# Side-Chain Requirements of a Minibinder for a Short-Chain Dehydrogenase

A binder for this short-chain dehydrogenase from Actinomycetota must reconcile several kinds of chemistry. The site consists largely of loops, where backbone groups needing hydrogen-bond partners lie among nonpolar side chains and charged residues, many of them basic. Covering the nonpolar surface risks stripping water from polar groups without offering a replacement.

Target sequence: MSGAVIIGAGPGIGQAVARRFAREGLPIALIARSDRTLRAAAEAVAPSGVPVVTLKADSTDQAGLNVALDGVVREHGVPDVVVYNAAIIQADAPGELSVRGHMEAWAVNVVGALNAAAHLAPAMAARGNGTILITGGMPEPKPRYVSLSLGKAGVRTLVRLLDQEYGPAGVHVASVTVAGPVAPGTDFDPDDIAEHYWHLHTQPRHQWTGEALHARESSSAGSSSATGRAAEGEQGQRDEDRDQRQ

Starting minibinder, 68 residues: GKDEWERRLDRLLALAKSDDPDDRRELRRLLGLSPDTDDPEELAAFVEVDDRDAKDPSERKARLYDWF

Predicted starting complex, target first:
Amino acid sequence: MSGAVIIGAGPGIGQAVARRFAREGLPIALIARSDRTLRAAAEAVAPSGVPVVTLKADSTDQAGLNVALDGVVREHGVPDVVVYNAAIIQADAPGELSVRGHMEAWAVNVVGALNAAAHLAPAMAARGNGTILITGGMPEPKPRYVSLSLGKAGVRTLVRLLDQEYGPAGVHVASVTVAGPVAPGTDFDPDDIAEHYWHLHTQPRHQWTGEALHARESSSAGSSSATGRAAEGEQGQRDEDRDQRQ
Amino acid sequence: GKDEWERRLDRLLALAKSDDPDDRRELRRLLGLSPDTDDPEELAAFVEVDDRDAKDPSERKARLYDWF
């Protein structure tokens, strides 16, 4: 068991996902830009008793990220799962953000995930298994949040590209699209959202999906939900998705 | 109109621009940080404010990192 790497280990989804994988016994590697963020995330995971390593890196500094990911591999081996949760959020109507500002937002929201995948996916593919999960959002674009909307659309495309490249070799690539404001004790509780990441990681290959949607109150009878029920509906869903991918 | 997601983001960014200690306490709470600590370095990991061209706090530009 080689473990999980969480890039963007902030107090919301990042820590919840780290706790969720730790609860299953996986060693945890935490990557963030700040030692304070890393200390808080490590404390959140510590009660589980699994091995924890923290590494400071900026996901848009490709060389620095690669050094950190090499450190994860030395400590825990090639990860079983990589979670990219880093993001920039800012308000920008069309034309308000400079070209440089857009480049910075795109680098964090999209290219950092690509950098992590490009570094780890070849070894996962050589092993014949692995999971790459990227936090998505903005299922509907918002005109006051152009850079975030573009970035989260970019994530959906990046997942498809990485699946085309590494999926045939046994690497599951997916996003978790969070369709509302993350907050404890609400429909968007980060602990409930984290169940999607575990569920995607544990899908057998014939049931792989490329996106989990966490949306408000989809609790009609017979519908799947964010509660992460055992894979009864997904184990039965195979013919059309398999044909399209094959 | 704005949905709940957009209102929450607008709220967080507005709090980030404020000098009011009560607003900064609320921001810490909404980000999942301790509202009672006086640790500006903790907040700086998640919030960046640019006030170079601002005449007052409402004209500041704010950016959130890794809040999800």
């Amino acid at each position: 068991m080689s473990g999980a790497v969480i890039i963007g280990a902030g107090p919301g989804i990042g820590q919840a996902v780290a706790r969720r994988f730790a609860r299953e016994g996986l060693p945890i590697a935490l990557i963030a830009r700040s030692d304070r963020t890393l200390r808080a995330a490590a404390e959140a995971v510590a009660p589980s008793g699994v091995p924890v390593v923290t590494l400071k890196a900026d996901s848009t500094d490709q060389a620095g990220l690669n050094v950190a990911l090499d450190g994860v591999v030395r400590e825990h081996g090639v990860p079983d799962v990589v979670v990219y949760n880093a993001a920039i959020i800012q308000a920008d109507a069309p034309g308000e953000l400079s070209v440089r500002g857009h480049m910075e937002a795109w680098a964090v929201n999209v290219v950092g995930a690509l950098n992590a995948a490009a570094h780890l996916a070849p070894a996962m593919a050589a092993r014949g298994n692995g999971t790459i999960l990227i936090t998505g959002g903005m299922p509907e674009p918002k005109p006051r949040y152009v850079s975030l909307s573009l970035g989260k659309a970019g994530v959906r495309t990046l997942v498809r590209l990485l699946d085309q490249e590494y999926g045939p070799a046994g690497v599951h690539v997916a996003s978790v699209t969070v369709a509302g404001p993350v907050a404890p004790g609400t429909d968007f509780d980060p602990d409930d959202i984290a169940e999607h990441y575990w569920h995607l990681h544990t899908q057998p290959r014939h049931q792989w999906t490329g996106e989990a949607l966490h949306a408000r109150e989809s609790s009609s009878a017979g519908s799947s939900s964010a509660t992460g029920r055992a894979a009864e509906g997904e184990q039965g869903q195979r013919d059309e998705d398999r044909d399209q991918r094959q | 109109g704005k949905d709940e997601w957009e209102r929450r983001l607008d709220r967080l960014l507005a709090l980030a621009k404020s000098d009011d200690p009560d607003d900064r306490r609320e921001l810490r709470r909404l980000l999942g940080l301790s509202p009672d600590t006086d640790d500006p370095e903790e907040l700086a990991a998640f919030v960046e404010v640019d006030d170079r061209d601002a005449k007052d706090p409402s004209e500041r530009k704010a950016r959130l990192y890794d809040w999800f």

All structures and outcomes here come from computational prediction, not measurement. Each variant is built on, and compared with, the best design so far, called the working design. Substitutions are always in the binder.

## 1. Trp5→Gly, Asp39→Trp and Ala45→Leu

Trp5, in the first helix, rests against target Met138, Gly180 and Pro181. Loop residue Asp39 forms a salt bridge with target Arg36, and Ala45, in the third helix, grazes target Ser34 and Thr37. The combination is expected to hurt greatly, and the binder can no longer be placed reliably. Losing the indole ring is a plausible cause, although either other substitution could contribute.

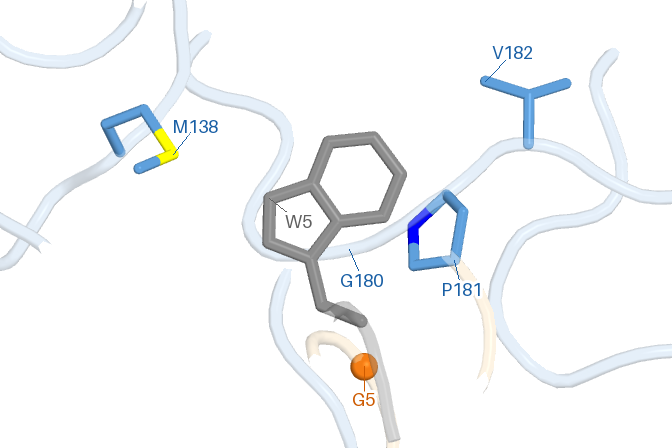
Trp5→Gly, with the old side chain gray, the new residue orange and target Met138, Gly180, Pro181 and Val182 blue. Only one of the repeated predictions is pictured each time, with dashes for its possible hydrogen bonds; the description keeps to bonds found in a majority of the models.

## 2. Arg8→Ala and Leu64→Gln

Arg8, in the first helix, touches target Pro181, while Leu64, in the second strand, pairs its backbone with target Ile89. Together the substitutions are expected to hurt severely. Both contacts survive and Gln64 also packs against Ile89, but binder Asp66 and Phe68 lose contacts with target Ala87, and like charges approach across the interface. These indirect changes may explain the penalty.

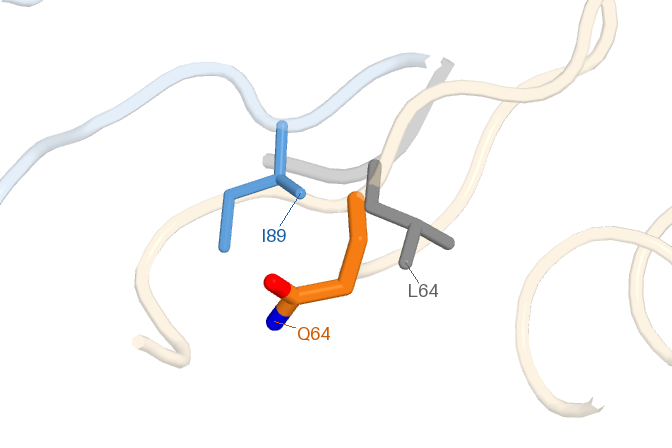
Leu64→Gln beside target Ile89.

## 3. Asp10→Thr and Glu41→Val

Asp10, in the first helix, hydrogen-bonds to target Tyr145 through backbone and side chain. Glu41, in the third, lies along target Arg36 in a salt bridge. This pair is expected to hurt. Thr10 keeps only the side-chain bond and Val41 scarcely reaches Arg36, suggesting that the short, neutral replacements sacrifice useful polar contacts.

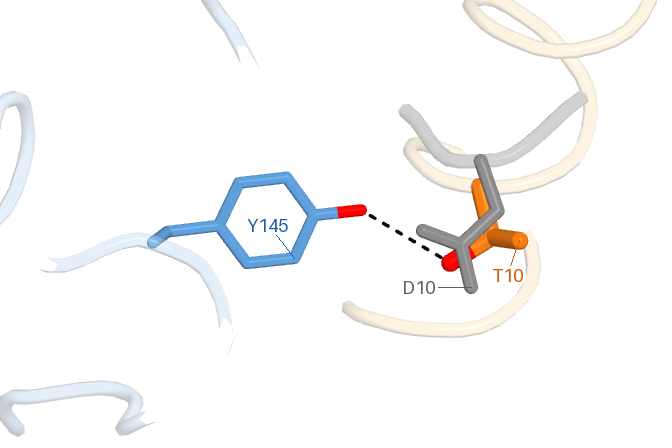
Asp10→Thr beside target Tyr145.

## 4. Trp5→Phe and Glu41→Leu

A smaller ring replaces Trp5 against target Met138, Gly180 and Pro181, and leucine replaces the glutamate paired with target Arg36. The variant is expected to hurt. Phe5 keeps those neighbours and adds target Lys142 and Ala179, while Leu41 still touches Arg36. Lost charge pairing may be responsible, both there and between binder Glu4 and target Arg216.

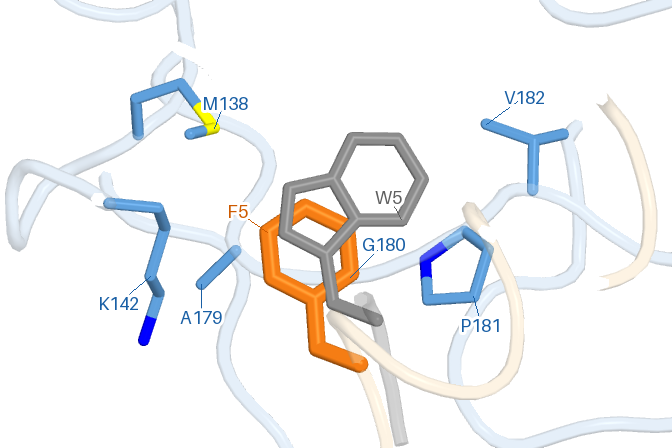
Trp5→Phe among target Met138, Lys142, Ala179, Gly180, Pro181 and Val182.

## 5. Leu33→Phe and Arg63→Tyr

Loop residue Leu33 brushes target Pro11. Arg63, in the second strand, lies against target Ile88 and Gln90, hydrogen-bonds to the latter and pairs with target Glu104. Introducing both rings is expected to hurt. Phe33 settles on Pro11 and Tyr63 preserves the packing, so the missing hydrogen bond and salt bridge are the likelier cause.

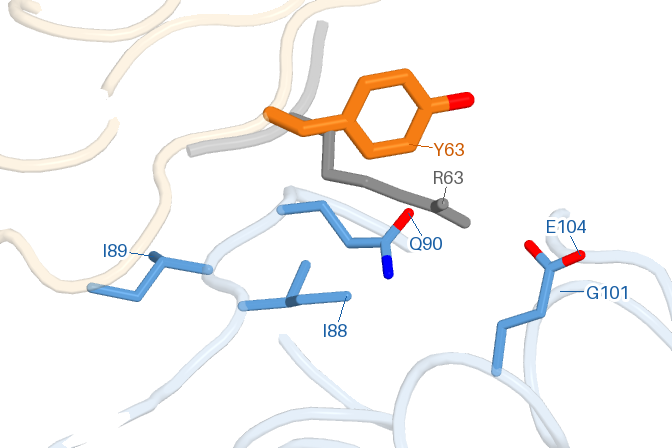
Arg63→Tyr near target Ile88, Gln90 and Glu104.

## 6. Asp3→Asn and Leu13→Tyr

Asp3, in the N-terminal loop, forms a salt bridge with target Lys142, and Leu13, in the first helix, contacts target Gln90, Ala91 and Tyr145. These changes are expected to hurt badly, leaving no dependable model of the complex. Neutralizing the aspartate or crowding the leucine's position could each be responsible.

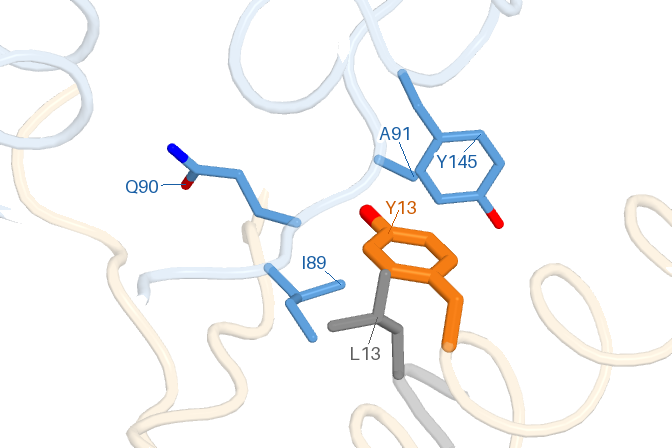
Leu13→Tyr near target Ile89, Gln90, Ala91 and Tyr145.

## 7. Asp3→Glu and Phe68→Met

Asp3 pairs with target Lys142. The C-terminal Phe68 packs against target Ala87, Ile89 and Lys152, while its backbone hydrogen-bonds to target Ile13 and Asn85. Altering both ends is expected to hurt. Glu3 retains its salt bridge, whereas Met68 keeps only the Asn85 and Ile89 contacts, which points tentatively to a poorly seated terminus.

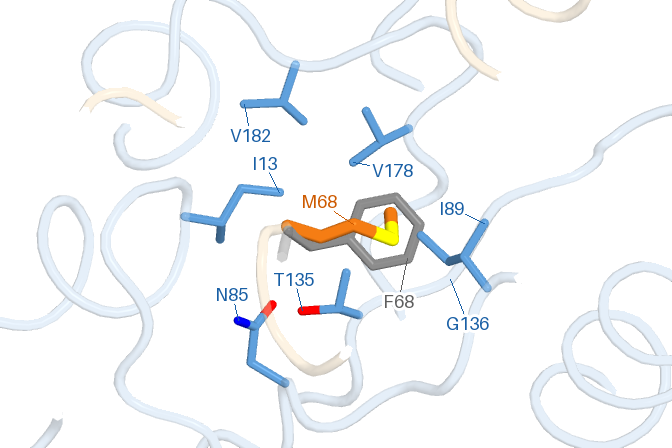
Phe68→Met near target Ile13, Asn85, Ile89 and Val182.

## 8. Glu41→Lys and Asp66→Glu

Glu41 pairs with target Arg36, and Asp66, in the C-terminal loop, touches target Ala86 and hydrogen-bonds to the backbone of target Ala87. The two substitutions are expected to hurt. Lys41 hardly meets Arg36, consistent with repulsion, and Glu66 shifts to target Gly8, Ala32 and Arg33, bonding to the Arg33 backbone. Charge reversal is a reasonable explanation, but it is not isolated.

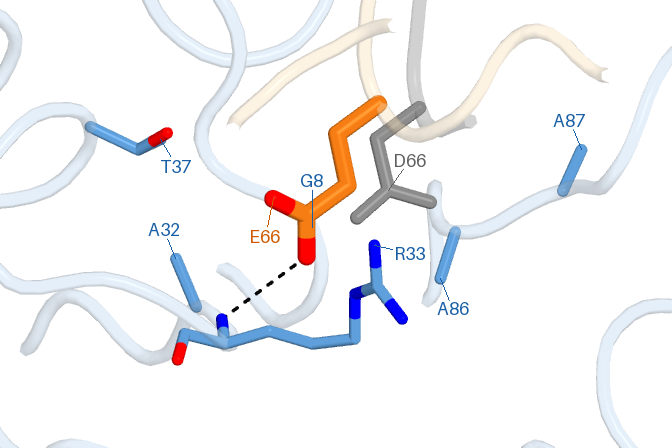
Asp66→Glu near target Gly8, Ala32, Arg33, Ala86 and Ala87.

## 9. Arg8→His, Leu9→Val and Phe68→Gln

In the first helix, Arg8 touches target Pro181 and Leu9 touches target Ile89 and Tyr145. Phe68 sits against target Ala87, Ile89 and Lys152. This set is expected to help, and it becomes the working design.

His8 keeps Pro181 and Val9 keeps only Tyr145, while binder Trp5 gains target Ile89, Tyr145 and Leu148. Gln68 preserves the backbone bonds to target Ile13 and Asn85 and lies against target Ile89 and Val182. Valine may leave room for the indole, and glutamine may suit its partly polar surroundings, but the credit cannot be apportioned.

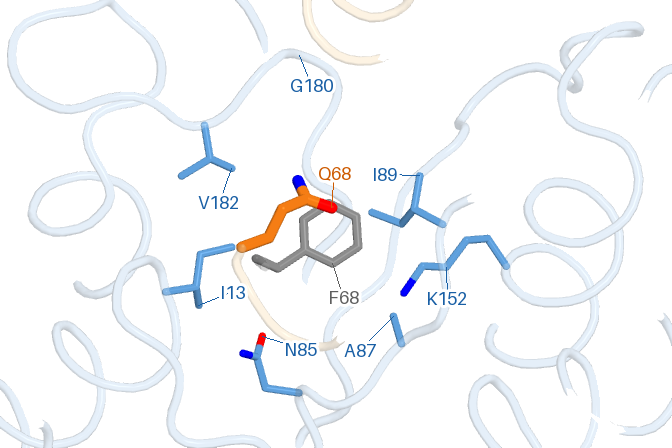
Phe68→Gln near target Ile13, Asn85, Ala87, Ile89, Lys152 and Val182.

## 10. Arg7→Lys and Glu41→Trp

Arg7, in the first helix, has no persistent target partner, whereas Glu41 pairs with target Arg36. The exchange is expected to hurt. Lys7 likewise makes no lasting contact, and Trp41 lies against Arg36 without a salt bridge. Aromatic bulk appears to be a poor replacement for a carboxylate here.

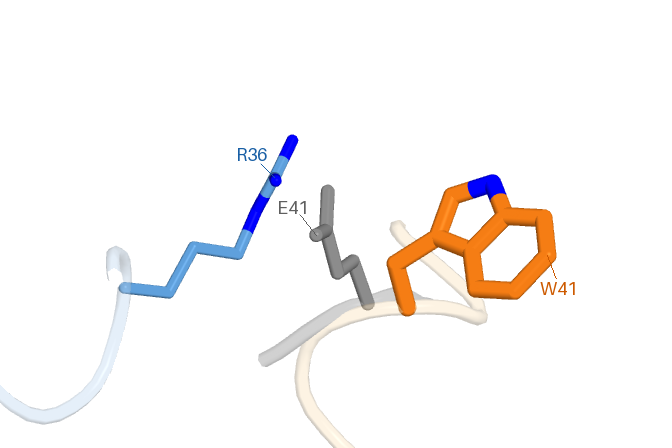
Glu41→Trp beside target Arg36.

## 11. Glu4→Asp and Val9→Arg

In the first helix, Glu4 touches target Pro181 and pairs with target Arg216, while Val9 contacts target Tyr145. This variant is expected to hurt greatly. Asp4 keeps both interactions. Arg9 retains Tyr145 and reaches target Ile89, as binder Trp5 loses Ile89 and Pro181, so the long, charged side chain probably displaces the indole.

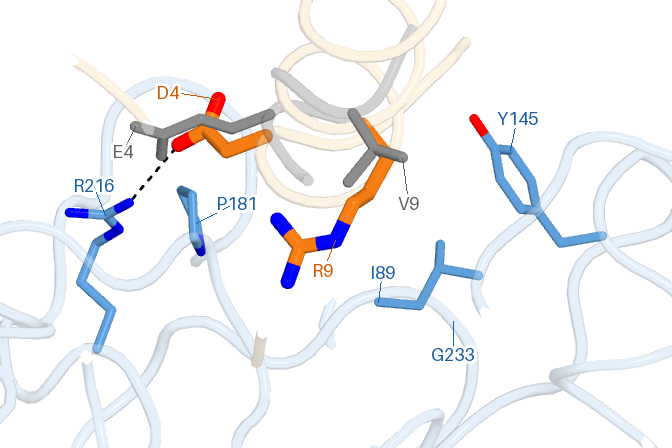
Glu4→Asp and Val9→Arg with target Ile89, Tyr145, Pro181 and Arg216.

## 12. Phe46→Leu and Asp51→Gly

Phe46, in the third helix, covers target Gly10, Pro11 and Thr37, and loop residue Asp51 has no regular partner. The pair is expected to help and is carried forward. Leu46 touches only Pro11, and Gly51 remains uninvolved. Binder Trp67 regains target Val182 but loses a backbone bond to target Gly12, Gln68 adds a bond to the backbone of target Asn85, and binder Arg52 moves away from target Arg100. The benefit may therefore be indirect.

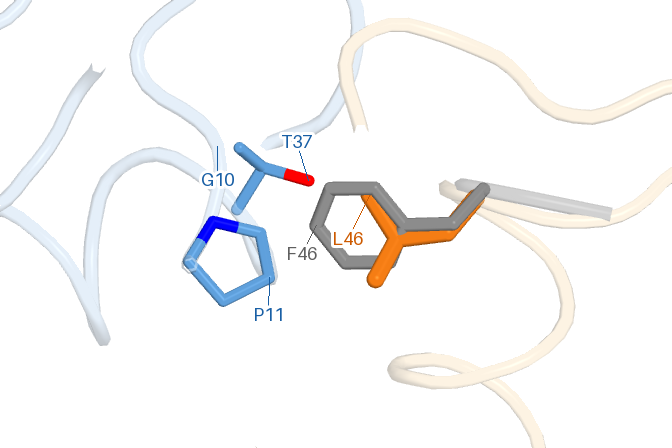
Phe46→Leu near target Gly10, Pro11 and Thr37.

## 13. Leu12→Met and Tyr65→Val

Leu12, in the first helix, makes no sustained target contact, while loop residue Tyr65 lies against target Arg33 and Ile88. Jointly these substitutions are expected to help, and both enter the working design. Met12 stays off the interface, and Val65 only skims target Arg33, Ala87 and Ile88. Binder Glu48 and Asp66 now form salt bridges with Arg33, although Asp66 gives up its backbone pairing with Ala87. Removing the ring plausibly opens the arginine to these carboxylates.

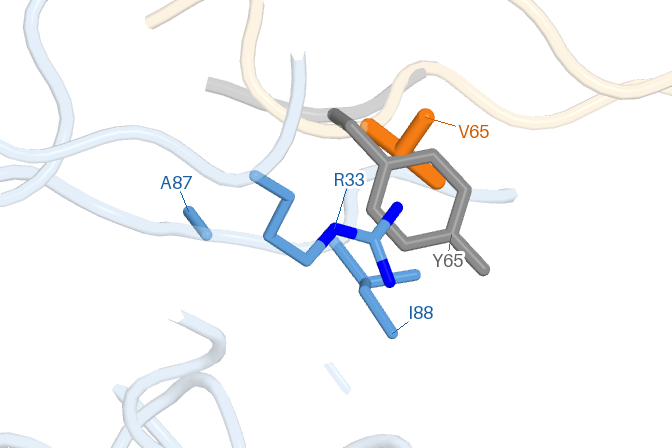
Tyr65→Val near target Arg33, Ala87 and Ile88.

## 14. Ala14→Glu, Lys17→Arg and Pro40→Glu

Ala14 and Lys17 lie in the first helix and Pro40 in the third, all without stable target contacts. The substitutions are expected to make little difference and are not retained. The new residues also lack partners, which probably explains the indifference.

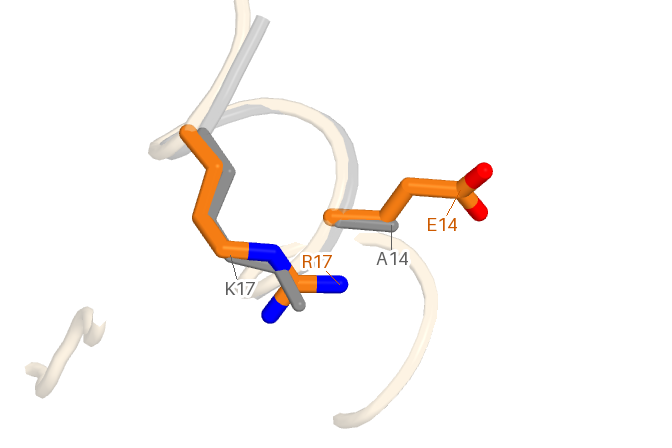
Ala14→Glu and Lys17→Arg, with no target residue close enough to draw.

## 15. Glu6→Arg and Leu31→Phe

Glu6, in the first helix, rests against target Lys142 and Tyr145, and Leu31, in the second, grazes target Pro11 and Gly12. Replacing both is expected to hurt severely. Arg6 keeps only Tyr145, Phe31 makes scant contact with Pro11, and binder Asp66 and Trp67 lose target Arg33 and Pro11, respectively. A positive charge near Lys142 is a likely liability, though the disturbed tail may also matter.

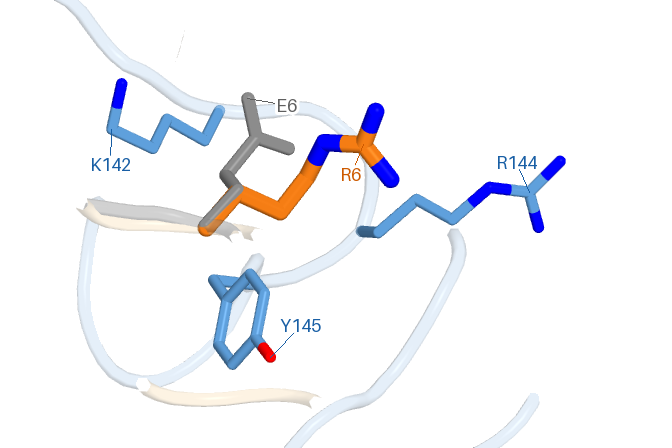
Glu6→Arg near target Lys142, Arg144 and Tyr145.

## What the predictions favor

The best design is variant 13, whose interface is confidently modelled and predicted to be far better than that of the start. It carries Arg8→His, Leu9→Val, Leu12→Met, Phe46→Leu, Asp51→Gly, Tyr65→Val and Phe68→Gln.

Final sequence: GKDEWERHVDRMLALAKSDDPDDRRELRRLLGLSPDTDDPEELAALVEVDGRDAKDPSERKARLVDWQ

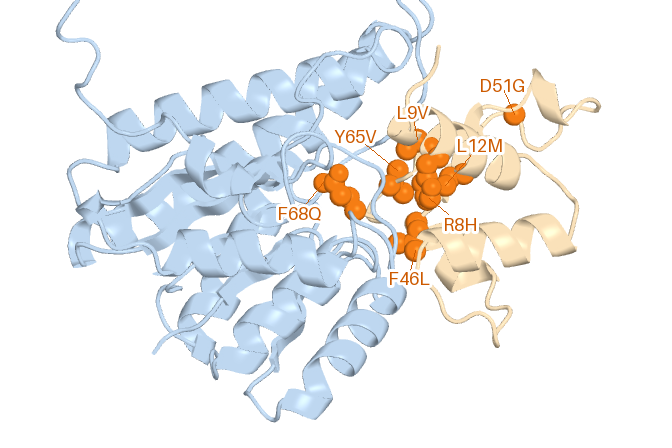
The final complex, with the target pale blue, the binder pale orange and side chains that differ from the start as orange spheres.

Because every variant combines substitutions, preferences at single positions remain inferences. In the first helix, the predictions favor tryptophan at position 5, spanning target Ile89, Met138, Tyr145, Leu148 and Pro181, supported by a compact nonpolar residue at 9 and leucine at 13.

They also favor complementary charges: acidic binder residues at 3 and 6 near target Lys142, at 4 near Arg216, at 10 near Arg144, at 39 and 41 near Arg36, and at 48 and 66 near Arg33. Every variant replacing Glu41 fares worse, although it only packs against Arg36 in the final model. Binder Arg63 supplies the opposite charge for target Glu104.

Toward the C-terminus, backbone hydrogen bonds link binder Leu64 to target Ile89, Trp67 to target Gly12, and Gln68 to target Ile13, Gly14 and Asn85. Glutamine at 68 and smaller aliphatic residues at 46 and 65 accompany predicted gains. The predictions argue against positive charge at binder positions 6, 9 and 41, shrinking Trp5, enlarging Leu13, and trading salt bridges for nonpolar bulk.